# Mutating a minibinder against the oxidoreductase YfcG

The starting design is a helical minibinder of 76 residues, set against the disulfide-bond oxidoreductase YfcG from Pseudomonadota. All structures and binding effects described here are inferred by computation, not observed in experiments.

Target sequence: MKLYMTEMSGNSFKVRVLASILELDYQSIRIDWENNEHKSDPFLKLNPRGQVPVMEIEDRVLWDSTAHLVYIARKYGGETWLPSDPLQMAEIMQWMAFAQNEVQFGLQWARGVTVYGRRPESFEGYLTDGKLALNILEEQLTKSGDWLALGRATLADIACYPYVKRSGEGNLPTTNYPEVEAWLSRCESLTGWIEMDPKI

Starting binder sequence: SVDFADLSYDERRAFVLSLLKDGDYDAIRSLPNSRDRYAASMFAIDEIKKNPGLQSPEAKAFMQQLESKYDFDDIR

Predicted structure:
Amino acid sequence: MKLYMTEMSGNSFKVRVLASILELDYQSIRIDWENNEHKSDPFLKLNPRGQVPVMEIEDRVLWDSTAHLVYIARKYGGETWLPSDPLQMAEIMQWMAFAQNEVQFGLQWARGVTVYGRRPESFEGYLTDGKLALNILEEQLTKSGDWLALGRATLADIACYPYVKRSGEGNLPTTNYPEVEAWLSRCESLTGWIEMDPKI
Amino acid sequence: SVDFADLSYDERRAFVLSLLKDGDYDAIRSLPNSRDRYAASMFAIDEIKKNPGLQSPEAKAFMQQLESKYDFDDIR
Repeated sequence: MKLYMTEMSGNSFKVRVLASILELDYQSIRIDWENNEHKSDPFLKLNPRGQVPVMEIEDRVLWDSTAHLVYIARKYGGETWLPSDPLQMAEIMQWMAFAQNEVQFGLQWARGVTVYGRRPESFEGYLTDGKLALNILEEQLTKSGDWLALGRATLADIACYPYVKRSGEGNLPTTNYPEVEAWLSRCESLTGWIEMDPKI
Repeated sequence: SVDFADLSYDERRAFVLSLLKDGDYDAIRSLPNSRDRYAASMFAIDEIKKNPGLQSPEAKAFMQQLESKYDFDDIR
């Protein structure tokens, strides 16, 4: 397996942490983002979206991080990280969708404004969606206790973690969300968890 | 001098605004790493667009250079 990535990518981190937890060997291929390699013709043939992460798996190229997590969990994770039962799979997938909605368009995009100066005119909207994301996570963890789905660590937790961990940088601190803060620490205590790159 | 990456959101905006008011566009161009140059450039475009008093011919030319160089929607 080859993983095309940068150390600045929170979505690439999702794939890297799961691979580490499962003790998988893979080749990391760093994309030269500074020189726009992600917009080059060779890279656009791998991923027409011009984004990381991208995986080469046997004869196939797979994008994005959600698809990578599904493949790795089903291929190498047995029934733990994404079980084959349709209802249990669906319960995890609703959090995967949440990670690509309120977490992304709220927490991640708010951080995009404060760290990178992107679309400052939309900041108030991102803060609204980001606060909704934190409220939903806190309420769920209060009800479920320890994890987002199924009473244990699953892809739901990995998918939501990176941009919740960094939400304070987007003016969305977790200080008023004690169950979210405990959950972040609980993720970080999993055997094989890796440290997030400071550049993310 | 404080590293741009260590500045808060409000401090980054104030830093860039101060440079634009002084006409010091080279300070933005000369930031040592590409992430900080990109971020400072985005703040500069926004401040110039918002502030008619910053829209000298020199500032407009600077903004056009930045807009030709950077993709504004490339966030991951």

The binder's third helix lies along target residues Tyr116 to Pro120, while its first helix reaches the neighbouring Val113, Thr114 and Val115. Its C-terminal loop extends toward target Lys39 and Gln51. Each design below mutates the parent sequence, meaning the best binder so far.

## Arg12Val

In the first helix, binder Arg12 hydrogen-bonds to the backbone of target Thr114 and Val115. Replacing it with valine is predicted to be severely damaging. The binder can no longer be placed reliably, probably because a short, nonpolar side chain cannot supply those bonds.

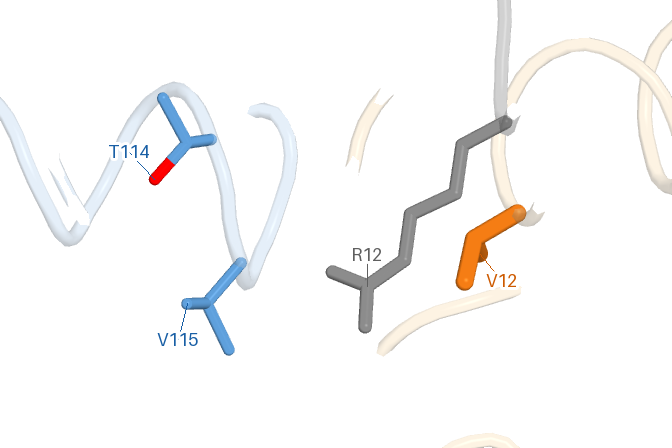
Arg12Val beside target Thr114 and Val115, with the old side chain in gray, the new one in orange and target residues in blue. The close-ups each come from a single predicted structure, whose polar contacts are dashed; the text follows the consensus of the predictions, so the two can differ.

## Asp46Asn

Binder Asp46, in the third helix, rests against target Pro120, close to the negative charge of Glu121. With asparagine here, the modelled interface improves greatly, and this design becomes the parent sequence. Asn46 keeps the proline contact and hydrogen-bonds to the backbone of target Gly117. The amide likely helps twice, removing charge repulsion and providing a hydrogen-bond donor that aspartate lacks.

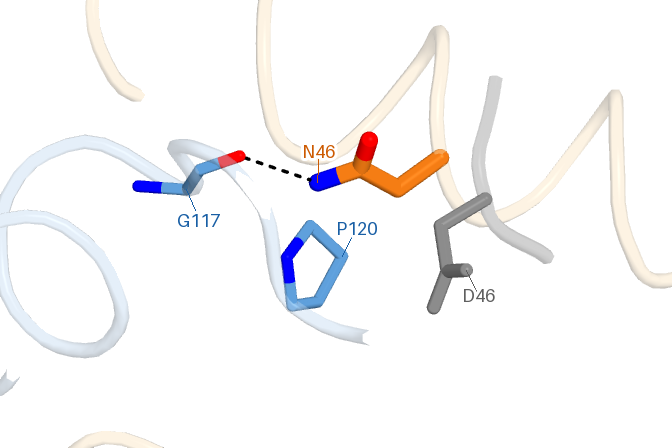
Asp46Asn with target Gly117 and Pro120.

## Tyr9Phe + Met42Val

Binder Tyr9, in the first helix, nestles against target Val113, Thr114 and Phe123. Met42, in the third, covers target Tyr116 and Gly117. The double mutant is a far poorer predicted binder. It has no dependable placement, so contacts cannot reveal the cause. Valine's short, branched side chain suits helices poorly, but the missing tyrosine hydroxyl could also matter.

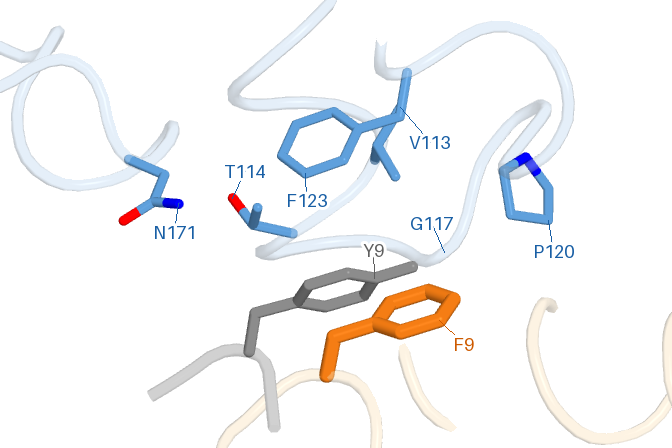
Tyr9Phe among target residues including Val113, Thr114 and Phe123.

## Arg35Leu + Arg76Phe

Arg35, in the binder's third helix, touches target Lys199 and Ile200, bonding to the former's backbone. The binder's terminal Arg76 makes polar contacts, including a salt bridge to target Asp64, but lies near the positive target Arg49. The predicted effect is positive, and both mutations are carried forward.

Leu35 and Phe76 now both meet target Trp33 and Tyr116, and Phe76 also reaches target Met8. Burying this hydrophobic patch plausibly outweighs the lost polar contacts, although neither mutation can be credited alone.

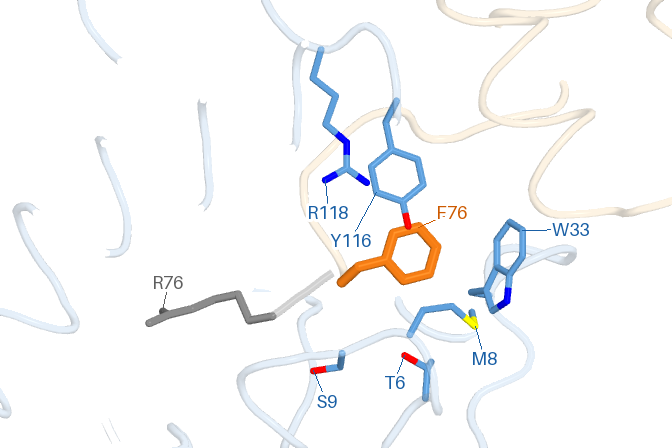
Arg76Phe near target Met8, Trp33 and Tyr116, with the old binder laid onto the new pose.

## Phe43Ser + Asp71Glu

Binder Phe43, in the third helix, lies across target Val115, Tyr116 and Gly117. In the binder's terminal loop, Asp71 hydrogen-bonds to target His38 and pairs with target Lys39. The modelled interaction gets much weaker with these mutations. Ser43 makes no lasting contact, and Glu71 only grazes the lysine. Lost aromatic packing, a poorly fitting longer acid, or both could be responsible.

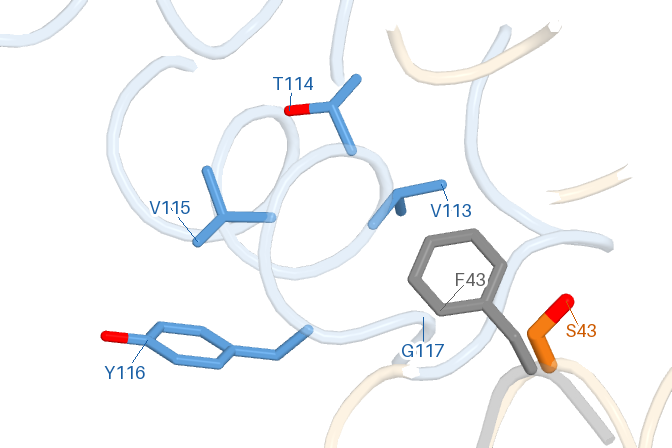
Phe43Ser opposite target residues Val113 to Gly117.

## Arg12Lys + Asp74Val

In the parent sequence, Arg12 bonds to the backbone of target Val115. Binder Asp74, in the terminal loop, forms salt bridges with target Arg118 and Arg119. This pair of mutations is predicted to be advantageous, and both are kept.

Lys12 bonds to the backbone of target Thr114, while Val74 settles against target His38. Lysine apparently preserves the long donor that valine could not provide at position 12. The design advances despite losing salt bridges, though the share of each mutation is unknown.

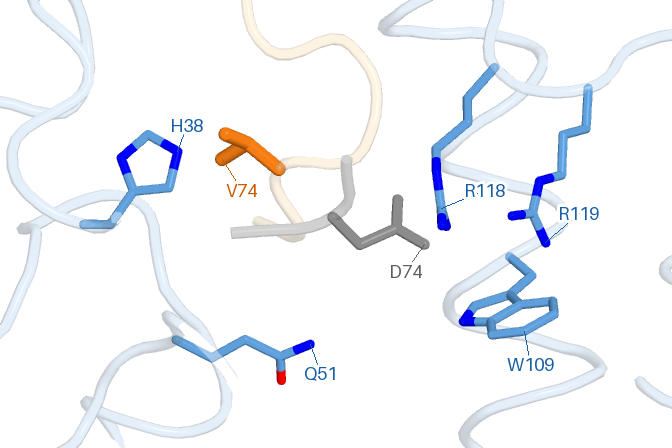
Asp74Val with target residues including His38, Arg118 and Arg119.

## Met42Asn

Binder Met42 touches target Tyr116 and Gly117 through packing alone. Asparagine makes a better predicted binder and joins the parent sequence. Asn42 hydrogen-bonds to the backbone of both residues, and binder Asp73 gains a salt bridge and a backbone hydrogen bond with target Arg118. The exposed target backbone seems to prefer a polar partner to a hydrophobic cover.

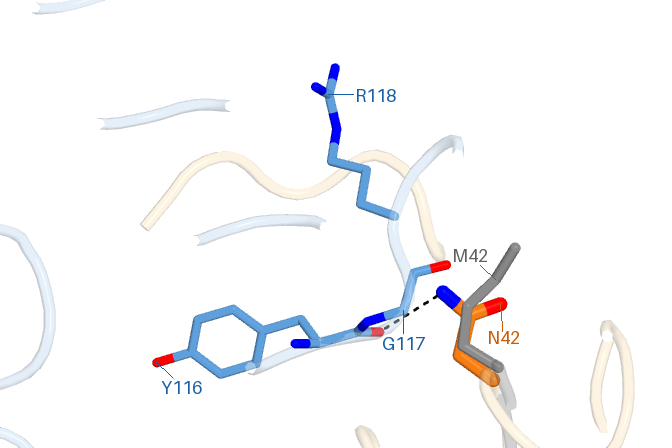
Met42Asn alongside target Tyr116, Gly117 and Arg118.

## Asp6Glu + Tyr9Phe

Asp6, in the binder's N-terminal loop, forms a salt bridge with target Lys199, and Tyr9 still contacts target Val113, Thr114 and Phe123. The mutations are predicted to be tolerated, without a gain, so neither is adopted. Glu6 and Phe9 reproduce the old contacts. The hydroxyl thus looks dispensable, casting suspicion on Met42Val in the earlier pairing, though the parent sequence has since changed.

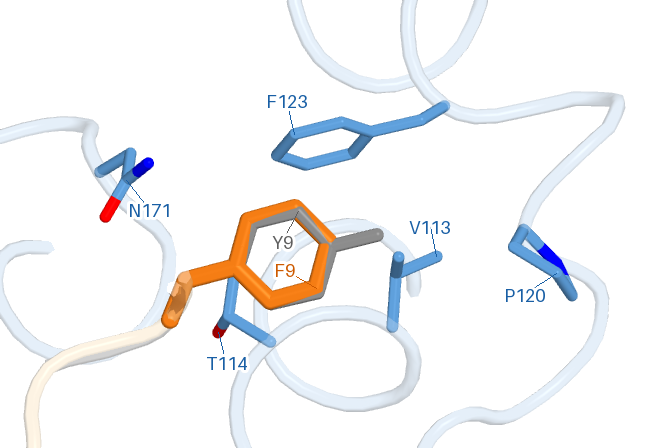
Tyr9Phe and its target neighbours, including Val113, Thr114 and Phe123.

## Lys12Ile + Tyr38Leu

Binder Lys12 bonds to the backbone of target Thr114, and Tyr38, in the binder's third helix, leans on target Trp33 and Tyr116. With both replaced, the modelled interface deteriorates sharply. Ile12 scarcely reaches the target, and Leu38 retains only the tryptophan contact. The lost hydrogen bond recalls Arg12Val, but reduced aromatic packing may contribute too.

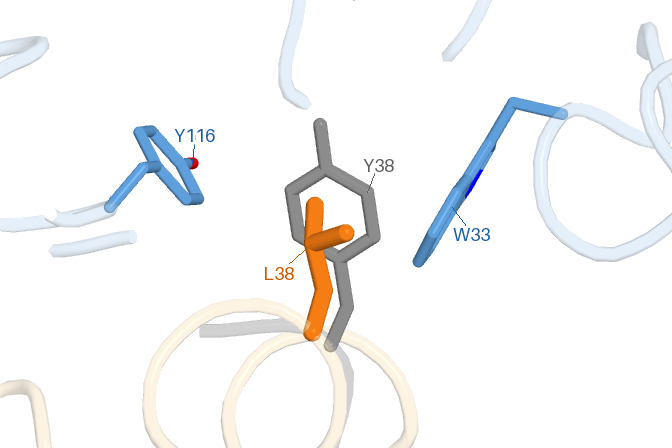
Tyr38Leu next to target Trp33 and Tyr116.

## Tyr70Phe + Phe76Arg

Binder Tyr70, in the terminal loop, only brushes target Glu34 and Asn36. Phe76 sits on target Met8, Trp33 and Tyr116, with backbone hydrogen bonds to target Gln108 and Tyr163. Here the predicted effect is negative. Phe70 remains peripheral, while Arg76 leaves the hydrophobic patch and lies near target Arg118 and Arg119. Trading packing for repulsion is the likelier cause, though this design does not isolate it.

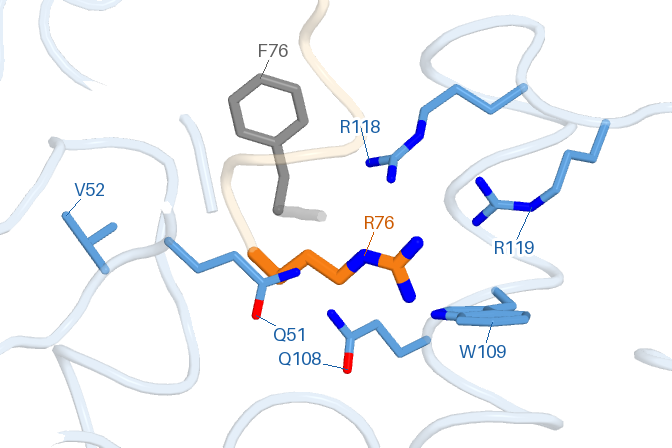
Phe76Arg near target Gln108, Arg118 and Arg119, with the old binder laid onto the new pose.

## Asp73Glu

In the terminal loop, binder Asp73 pairs with target Arg118 and Arg119. Lengthening it to glutamate leaves the modelled interaction about as strong, and aspartate stays. Glu73 keeps the salt bridges and the backbone hydrogen bond, suggesting that charge matters more than length here.

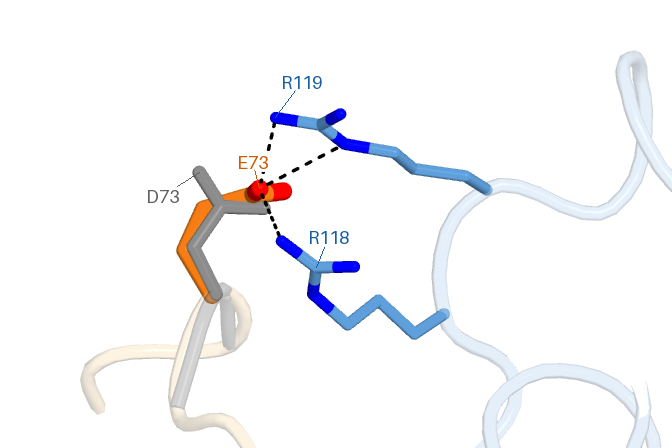
Asp73Glu with target Arg118 and Arg119.

## Asp6Glu

Binder Asp6, the partner of target Lys199, now changes on its own. The predicted effect is neutral, and the parent sequence stands. This time Glu6 has no persistent target contact, so that salt bridge probably contributes little.

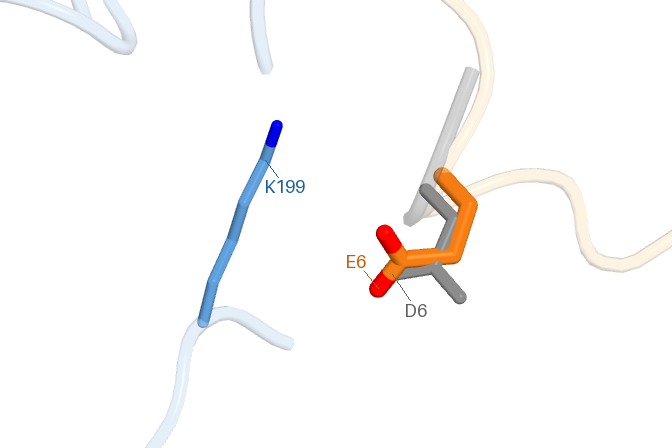
Asp6Glu and target Lys199.

## Phe76His

Binder Phe76 covers target Met8, Trp33 and Tyr116. Histidine is predicted to be tolerated, but brings no advantage and is not kept. It still meets target Trp33 and Tyr116 and retains the backbone bond to Tyr163, while losing target Met8 and Gln108. A smaller, more polar ring apparently covers enough of the patch.

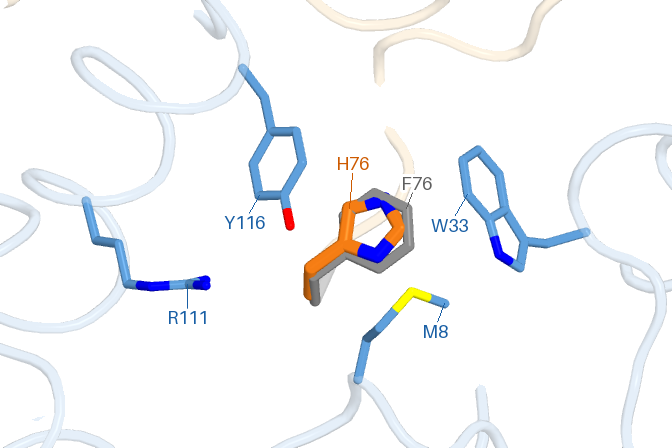
Phe76His among target Met8, Trp33, Arg111 and Tyr116.

## Val74Ile + Phe76Leu

Binder Val74 touches target His38, and Phe76 occupies the hydrophobic patch. The new design is neither a better nor a poorer predicted binder, so the parent sequence is retained. Ile74 and Leu76 preserve the packing, and Leu76 loses its backbone bonds while binder Ile75 gains one with target Gln51. Position 76 does not appear to require an aromatic ring.

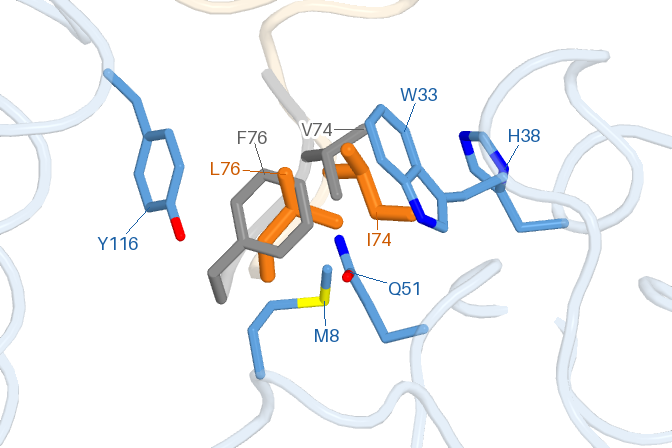
Val74Ile + Phe76Leu with target Met8, Trp33, His38, Gln51 and Tyr116.

## Asn42Ile

Binder Asn42 hydrogen-bonds to the backbone of target Tyr116 and Gly117. With isoleucine, the modelled interaction gets weaker. Ile42 touches the same residues without bonding to them, and binder Asp73 loses its hold on target Arg118. This mirrors Met42Asn and supports the inference that hydrogen bonding is what this position rewards.

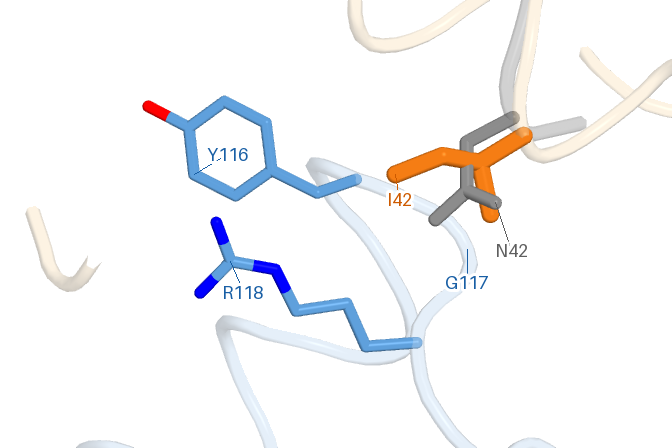
Asn42Ile beside target Tyr116, Gly117 and Arg118.

## Asn42Gly + Phe43Lys

Binder Asn42 and Phe43 both engage target Tyr116 and Gly117, one by hydrogen bonding and the other by packing. Mutating them together has a strongly negative predicted effect. No trustworthy bound arrangement emerges, leaving the cause uncertain. Both the amide and the ring are gone, and glycine may also loosen the helix.

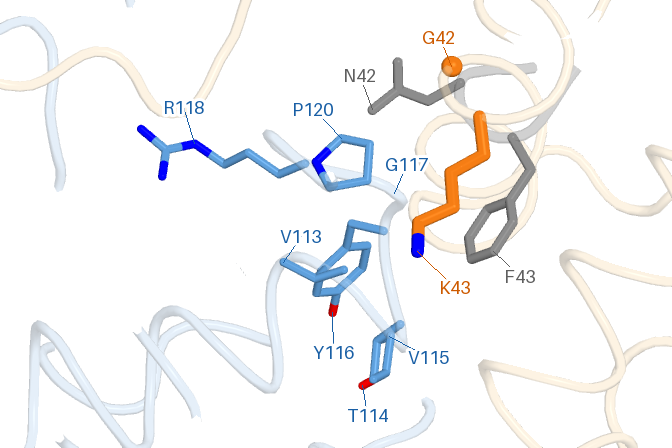
Asn42Gly + Phe43Lys laid onto the earlier design's pose, near target Val113 to Arg118 and Pro120.

## The resulting design

The best design overall carries Arg12Lys + Arg35Leu + Met42Asn + Asp46Asn + Asp74Val + Arg76Phe. It is a far better predicted binder than the starting design, and its interface is modelled with confidence.

Final binder sequence: SVDFADLSYDEKRAFVLSLLKDGDYDAIRSLPNSLDRYAASNFAINEIKKNPGLQSPEAKAFMQQLESKYDFDVIF

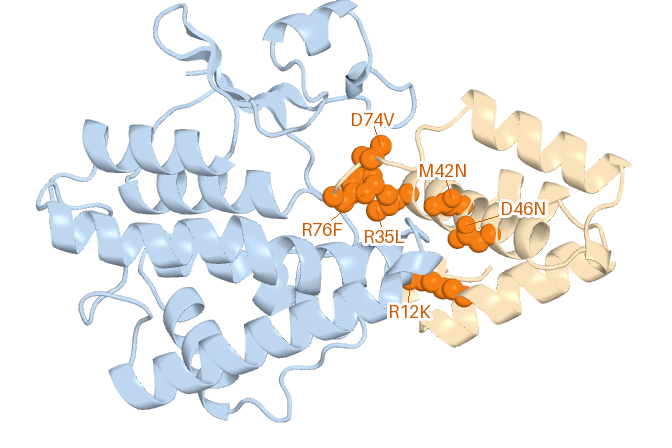
The whole final complex, with the target in pale blue, the binder in pale orange and side chains that differ from the start as orange spheres.

## What YfcG wants from a binder

The predictions favor hydrogen bonds to the target backbone from Thr114 to Gly117, supplied by a long donor such as lysine or arginine at binder position 12 and by asparagines at 42 and 46. Aromatic residues at binder positions 9, 38 and 43 pack around these bonds, although the evidence for them comes from paired mutations.

The predictions also favor covering target Met8, Trp33 and Tyr116, with leucine at binder position 35 and phenylalanine at 76, where histidine or leucine also serves. In the binder's terminal loop, the preferred pattern is aspartate at 71 facing target Lys39, either acid at 73 facing target Arg118 and Arg119, and valine or isoleucine at 74 against target His38.

The binder changes to avoid are nonpolar residues at 12 or 42, a negative charge at 46, arginine at 76, and probably loss of the rings at 38 and 43.